# Side chains at the interface of a minibinder and RimP

The surface that the binder covered on RimP, a ribosome maturation factor from Chlorobium phaeovibrioides, comprised a helix, the edge of a neighbouring β-sheet and nearby loops. It mixed nonpolar side chains with charged ones.

Target sequence: MQEALLKCVHEVLSATAGTKAEGVYFIGMTVKGSVVHRKIDVVVDADSGVRIDQCAFLSRRLRERLEEDEEMIGILGDNFDLVVGSPGLGEPIILDRQYGRHVGRLLRVSYSDLEGVEHELTGHLLEVSLAEGAGSIMLKPRVEKKKGKGEELENITLELGAVLRAVPEAEI

Starting minibinder, 63 residues: DEEEEYERIFERLKELFEEEGEELLDFEMGENEFAVFVRYNGKIRRLYLRFDYEDLLKPILNR

The predicted pose of the binder on its target:
Amino acid sequence: MQEALLKCVHEVLSATAGTKAEGVYFIGMTVKGSVVHRKIDVVVDADSGVRIDQCAFLSRRLRERLEEDEEMIGILGDNFDLVVGSPGLGEPIILDRQYGRHVGRLLRVSYSDLEGVEHELTGHLLEVSLAEGAGSIMLKPRVEKKKGKGEELENITLELGAVLRAVPEAEI
Amino acid sequence: DEEEEYERIFERLKELFEEEGEELLDFEMGENEFAVFVRYNGKIRRLYLRFDYEDLLKPILNR
């Protein structure tokens, strides 16, 4: 059931050339509820951020695709909610491609050093380099002054392969 | 003021959804979430959007 639903979602997303939803790509999907009322939540993104009109367009196309599929009708019925939206603030970055639109934003990044020790760094994303198998990000650490050192920390470059979790944060 | 801003956002959203054959009924803004209520083919549907303020309003208000 979930595999068939994902197939429908990917088909809709792949058929957007020339439409207002061109450039929108898949992040994830969750399905909740029971056979009598399901909620399908599709999360998408775009290199400049996804727009409301893009979400509405995709929602309509996906519902039409699901309603014309006899197998999906048998599984879902006609009593389901469909939600299409961007990742929320505070959601982890899960695809390397997502980093680009977060340049200039504050990120909380967990990473592992060469000895396997985990570290956490909060800083502004300055640069993103996306190379197959060798992607990296550069951050300017945020100095939290609690009394004591006010030294400016140097920028740090992390290989994406060493990044365990990265979360965009609101700035205060 | 806030009532004028609401009406401006509503009218812009109405234009976007009516181009696609959907009647805008209302919208609700939360801190990190945005819900749009539309009618299409006699059914009321919800679009649930998770935008920050810049992603939501900038494209609508920049003309």
């Amino acid at each position: 059931m979930q595999e068939a639903l994902l197939k429908c979602v990917h088909e809709v997303l792949s058929a957007t050339a020339g439409t207002k939803a061109e450039g929108v790509y898949f992040i994830g999907m969750t399905v909740k509820g029971s056979v009598v009322h399901r909620k399908i939540d599709v999360v998408v993104d775009a290199d400049s951020g996804v727009r409301i009109d893009q979400c509405a367009f995709l929602s309509r196309r996906l519902r039409e695709r699901l309603e014309e599929d006899e197998e999906m009708i048998g599984i879902l019925g006609d009593n389901f909610d469909l939600v299409v939206g961007s990742p929320g603030l505070g959601e982890p970055i899960i695809l390397d491609r997502q980093y680009g639109r977060h340049v200039g934003r504050l990120l909380r990044v967990s990473y592992s050093d060469l000895e396997g020790v985990e570290h956490e760094l909060t800083g502004h994303l300055l640069e993103v380099s996306l190379a197959e198998g060798a992607g990296s990000i550069m951050l300017k650490p945020r100095v939290e002054k609690k009394k004591g050192k006010g030294e400016e920390l140097e920028n740090i470059t992390l290989e994406l392969g060493a990044v365990l979790r990265a979360v965009p944060e609101a700035e205060i | 003021d806030e009532e004028e801003e609401y009406e401006r956002i509503f009218e812009r959203l109405k234009e976007l959804f009516e181009e696609e054959g959907e009647e805008l009924l209302d919208f609700e803004m939360g801190e990190n979430e945005f819900a749009v209520f539309v009618r299409y083919n006699g059914k009321i549907r919800r679009l649930y959007l998770r935008f920050d303020y810049e992603d939501l309003l900038k494209p609508i208000l920049n003309r």

Every structure and outcome described here was computed, and nothing was measured. Each mutant was made from the running best and compared with it, and its swaps were carried forward only where stated.

## The target helix and the adjoining strand

The mutant E20→D/L56→I/P59→Q came out far ahead of the starting design in the prediction. The start could not be placed reliably on the target, so there were no earlier contacts to compare. D20, in the binder's first helix, formed salt bridges with target K20 and R60. In the second helix, Q59 lay against target R51 and I52 and hydrogen-bonded to the backbone of V50 and I52, while binder I56 only grazed target I52. Replacing proline plausibly steadied that helix as well as supplying an amide, but no swap was tested alone. All three were carried forward.

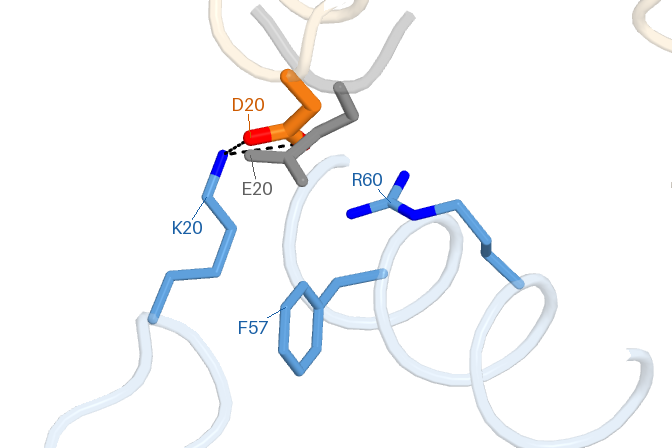
E20→D with target K20, F57 and R60; close-ups show the old side chain in gray, the new one in orange and target residues in blue. Only one of the repeated predictions is pictured each time, with dashes for its possible hydrogen bonds; some don't hold up in repeat predictions, and the text doesn't count them.

With R46→H/L47→S, in the binder's third strand, predicted binding was greatly reduced. Histidine gave up arginine's salt bridge to target D81. Leucine had lightly touched target A56, S59 and L82, whereas serine hydrogen-bonded to S59. Binder D20 also lost its contacts with target R60. A small polar group may have suited the partly nonpolar site poorly, although this mutant could not separate the two swaps.

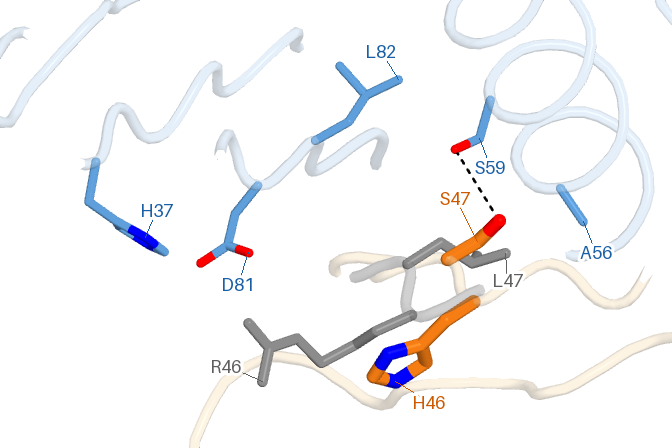
R46→H/L47→S with target H37, A56, S59, D81 and L82.

D20→Q left predicted binding essentially unchanged. The salt bridges to target K20 and R60 gave way to contact with F57 and backbone-mediated hydrogen bonds with F57 and R60. A neutral amide apparently compensated for the lost charge pairs. The running best kept aspartate.

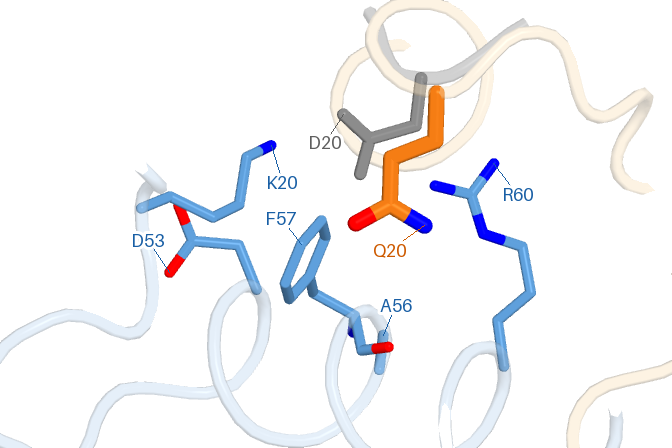
D20→Q with target K20, D53, A56, F57 and R60.

R46→N/L47→V came out about level in the prediction. Asparagine lost the salt bridge to target D81 and found no lasting partner, while valine just brushed target S59. That bridge therefore seemed dispensable, which pointed to serine as the likelier problem in R46→H/L47→S. Valine, unlike serine, is nonpolar and well suited to a strand.

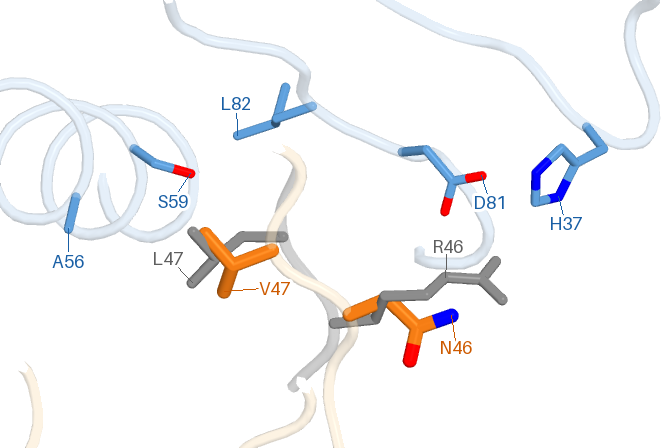
R46→N/L47→V with target H37, A56, S59, D81 and L82.

## The sheet edge and the patch around target I52

For R12→K/Y48→N/D52→T, the modelled interaction stayed about as strong. Binder position 12, in the first helix, made no steady contact in either form. Y48, in the third strand, had covered target K39, D81, L82 and V83 and paired its backbone with L82 and V84. Asparagine kept the V83 contact and V84 pairing, and hydrogen-bonded to the backbone of L82. In the binder's following loop, threonine lost aspartate's contacts with target G88 and L89. New contacts from binder R50 to target V43, G85 and S86 may have offset these losses.

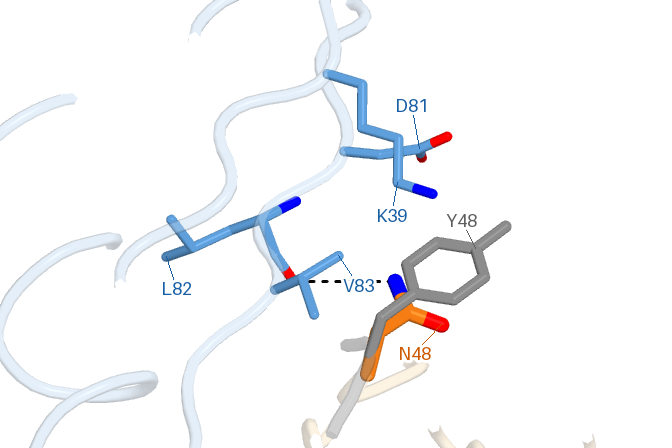
Y48→N with target K39, D81, L82 and V83.

The I60→L mutant was predicted to bind more tightly and became the running best. Both side chains, in the binder's second helix, rested on target I52, so the contacts did not explain the gain. Leucine's greater preference for helices was one possible reason.

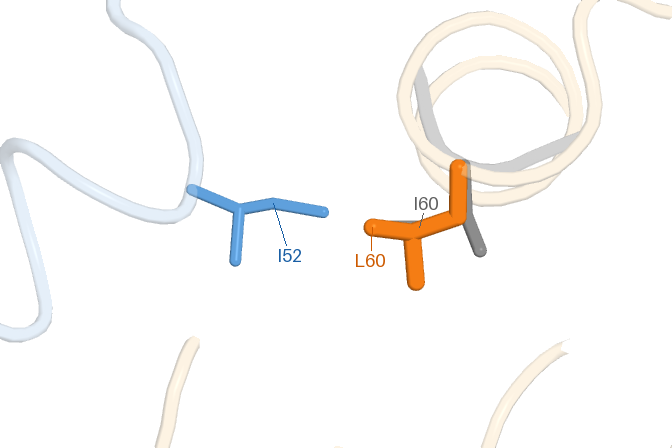
I60→L with target I52.

Y48→E weakened the modelled interaction. Glutamate gained a salt bridge to target K39 and kept the V83 contact and V84 pairing, but lost the ring's broader packing and the backbone bond to L82. Salt bridges from binder E19, E33 and R46 also disappeared. Since asparagine had been tolerated in combination, the trouble may have been a negative charge near target D81, or the loss of any hydrogen bond to L82.

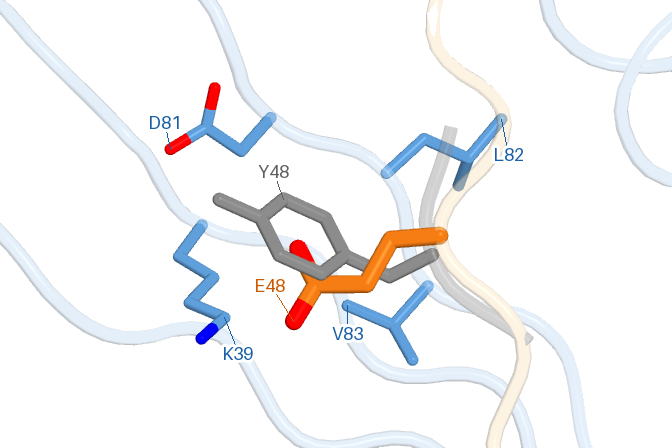
Y48→E with target K39, D81, L82 and V83.

R46→K made no clear difference to predicted binding. Lysine kept the positive charge but not the salt bridge to target D81, again suggesting that this pair contributed little.

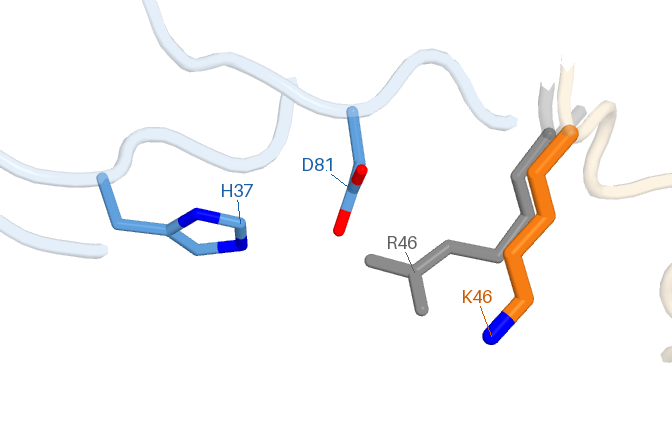
R46→K with target H37 and D81.

After F34→I, in the binder's second strand, predicted affinity was about the same. The ring had reached target I52, whereas the smaller isoleucine made no persistent contact. Binder Y40 gained contacts with target R60 and E64, perhaps in compensation.

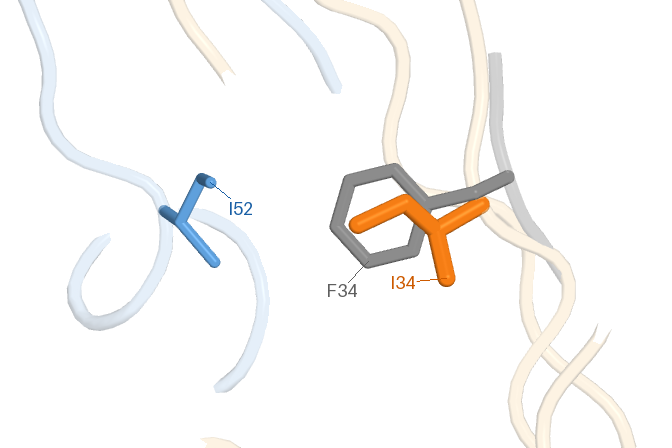
F34→I with target I52.

The combination F34→I/R46→K finished level with the running best in the prediction. Packing against target I52 dwindled to a light touch, and lysine merely skimmed target R63 instead of pairing with D81. Neither original contact seemed essential, and neither swap was retained from this mutant.

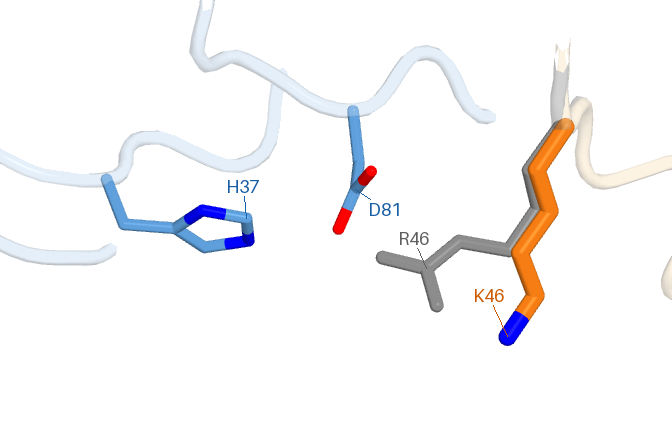
R46→K with target H37 and D81.

## Along the target helix and its flanking loops

L47→R/D52→P was expected to reduce affinity. Leucine had sat against target A56, while the longer arginine lay along S59 and R60. Proline lost aspartate's contact with target G88 and its hydrogen bond to the L89 backbone. Those loop contacts had been lost before without a net cost, so a positive charge beside target R60, or proline's restricted backbone, seemed a likelier cause.

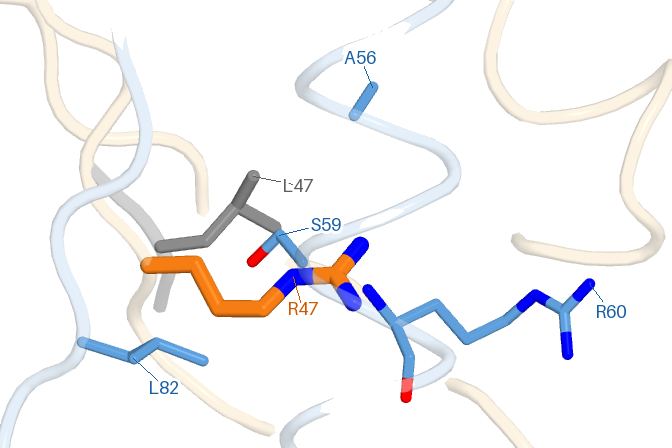
L47→R with target A56, S59, R60 and L82.

E22→D/D52→N/Q59→Y fell far behind in the prediction. Aspartate, in the loop after the binder's first helix, preserved the salt bridge to target R60, while asparagine let go of target G88 and L89. Tyrosine still touched target I52 and hydrogen-bonded to D53, but lost glutamine's contact with R51 and its bonds to the V50 and I52 backbone. A bulky ring probably could not reproduce the amide's geometry, though the other swaps may have shared the blame.

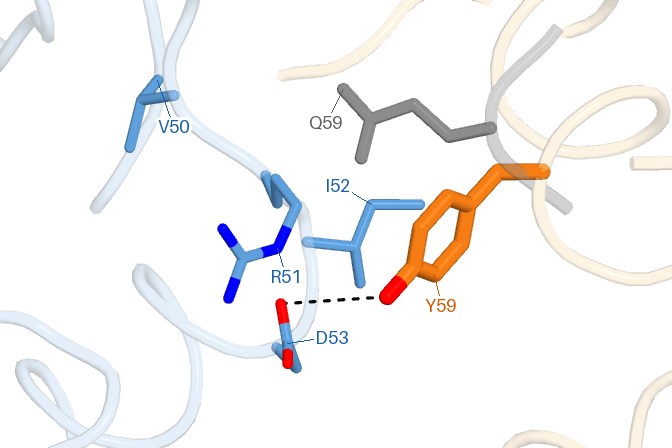
Q59→Y with target V50, R51, I52 and D53.

The E22→Y mutant was predicted to bind much more weakly. Tyrosine stayed against target R60 but traded the salt bridge for a hydrogen bond to E64. Binder D20 lost its bridge to target K20, and binder Y48 and L49 lost contact with target K39 and A56, respectively. The bridge from E22 had also vanished in R46→N/L47→V without penalty, so wider disturbance by the ring may have mattered more than charge alone.

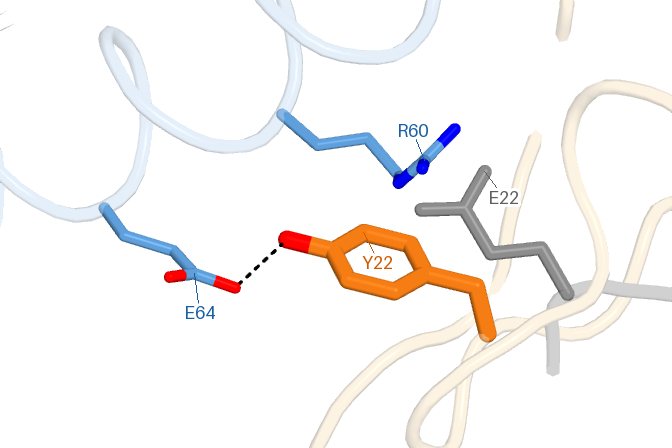
E22→Y with target R60 and E64.

With R45→Y/L49→V/R50→Q, all in the binder's third strand, predicted binding was reduced. R45 had formed a salt bridge with target E67 while lying against the like-charged R63, and tyrosine shifted to R60 and E64. Valine preserved leucine's packing against target C55 and A56. Glutamine kept the backbone pairing with target V84 and S86 but lost salt bridges to D41 and E91. Removing the arginines' charge pairs was a plausible cause, though their shares were unresolved.

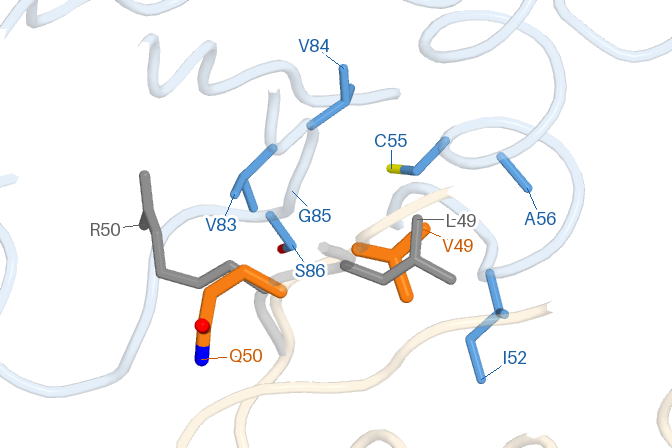
L49→V/R50→Q with target I52, C55, A56, V83, V84, G85 and S86.

L16→R/F51→W/L60→G came out far behind, and no reliable binding arrangement was predicted. Binder L16, in the first helix, had touched target D53, and binder L60 had touched target I52. The binder's loop residue F51 had nestled among target V50, R51, I52, C55 and S86. Tryptophan may have crowded that site, glycine may have loosened the second helix, and arginine put a charge in place of a nonpolar group. Any of these could have contributed.

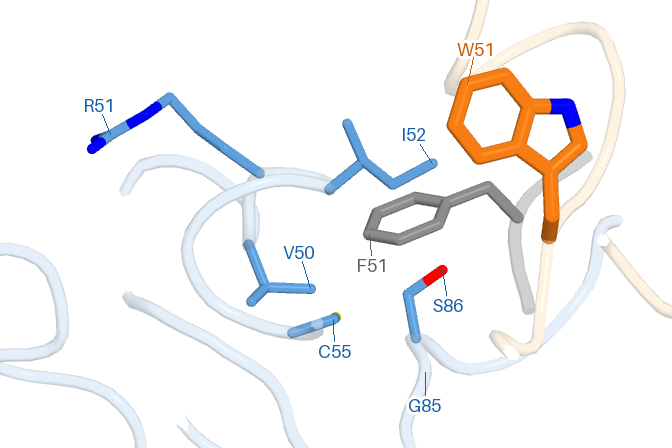
F51→W with target V50, R51, I52, C55, G85 and S86.

L16→I/R46→K slightly improved predicted binding, and both swaps were carried forward. Isoleucine met target D53 as leucine had, and lysine exchanged the D81 bridge for a glancing contact with target R63. Because R46→K alone had been neutral, isoleucine was the likelier contributor, but the contacts offered no clear reason.

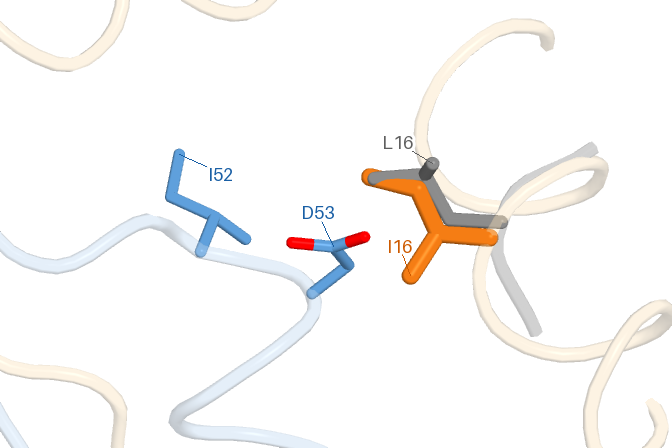
L16→I with target I52 and D53.

With E19→K/R45→Y, the modelled interaction became much weaker. Lysine, in the binder's first helix, lost glutamate's salt bridge to target K20 and may have been repelled by it. Tyrosine again left target R63 and E67 for R60 and E64, and binder Y48 lost its backbone pairing with target L82. Both mutants containing R45→Y had fallen behind, but neither isolated it.

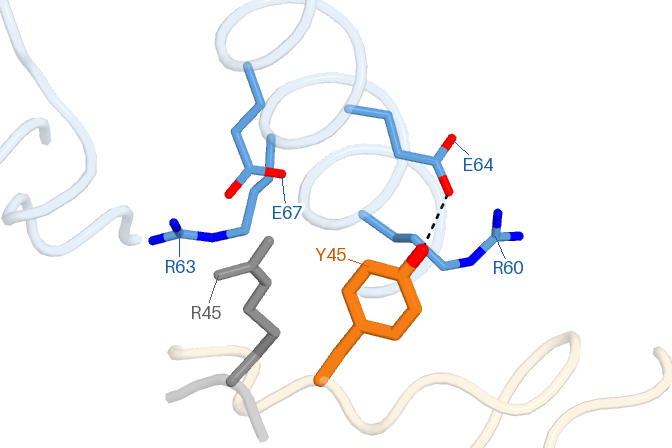
R45→Y with target R60, R63, E64 and E67.

## The binder's second and third strands

F34→I, now in a design carrying I16 and K46, came out slightly ahead in the prediction and was kept. Contact with target I52 became marginal, while binder Y40 gained a hydrogen bond to target E64. That bond had also appeared when the same swap was neutral, so it did not explain this small gain, which may have depended on the surrounding sequence.

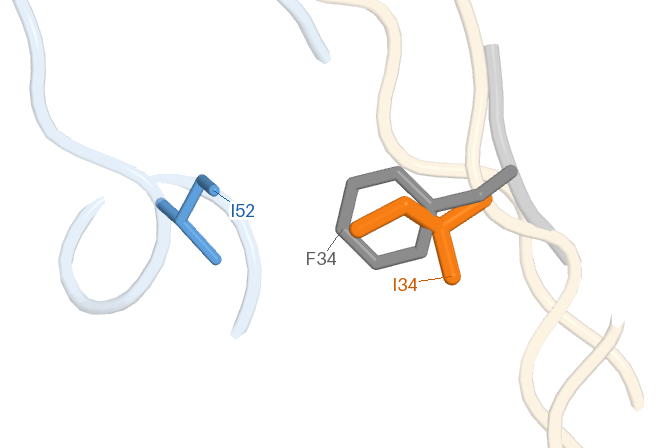
F34→I with target I52.

R45→Q/Y48→N lowered the expected affinity. Glutamine replaced the salt bridge to target E67 with a hydrogen bond to R60. Asparagine held on to target V83 and V84 but lost the D81 contact and L82 pairing, and binder Y40 parted from target R60 and E64. The earlier tolerance of Y48→N cast suspicion on R45→Q, although asparagine had then made a bond to L82 that was missing here.

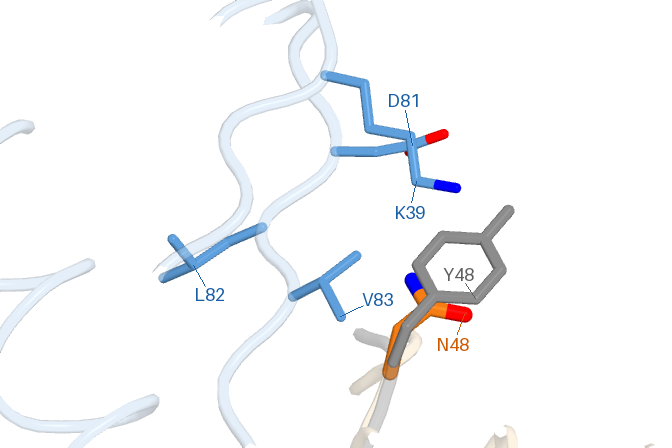
Y48→N with target K39, D81, L82 and V83.

## The interface as a whole

The best design overall carried L16→I/E20→D/F34→I/R46→K/L56→I/P59→Q/I60→L. It had a confidently modelled interface and came out far ahead of the start in the prediction.

Its sequence: DEEEEYERIFERLKEIFEEDGEELLDFEMGENEIAVFVRYNGKIRKLYLRFDYEDILKQLLNR

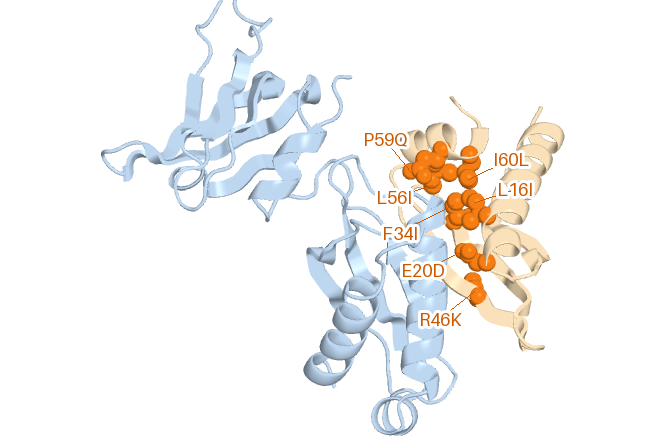
The whole final complex, with the target in pale blue, the binder in pale orange and side chains that differ from the start as orange spheres.

The predictions favored a binder that extended the target's sheet, with binder Y48 and R50 pairing backbone to backbone with target L82, V84 and S86. Beside this strand, the favored design had nonpolar side chains against the near end of the target helix: binder F17 and L49 at target A56, F51 and L60 at target I52, and I16 at target D53. The amide of binder Q59 reached the target's backbone there. Several of these residues were changed only in combination, and F17 never, so their individual importance remained uncertain.

Around that core, the predictions favored complementary charges, with acidic binder residues at 19 and 22 near target K20 and R60, and arginines at 45 and 50 facing target E67 and D41. Binder position 20 accepted aspartate or glutamine, and positions 34 and 46 allowed some variation. The clearest things to avoid were tyrosine at binder position 22 and glutamate at 48. Combined swaps also argued against a polar or charged residue at 47, lysine at 19, loss of arginine at 45, larger rings at 51 or 59, and glycine at 60.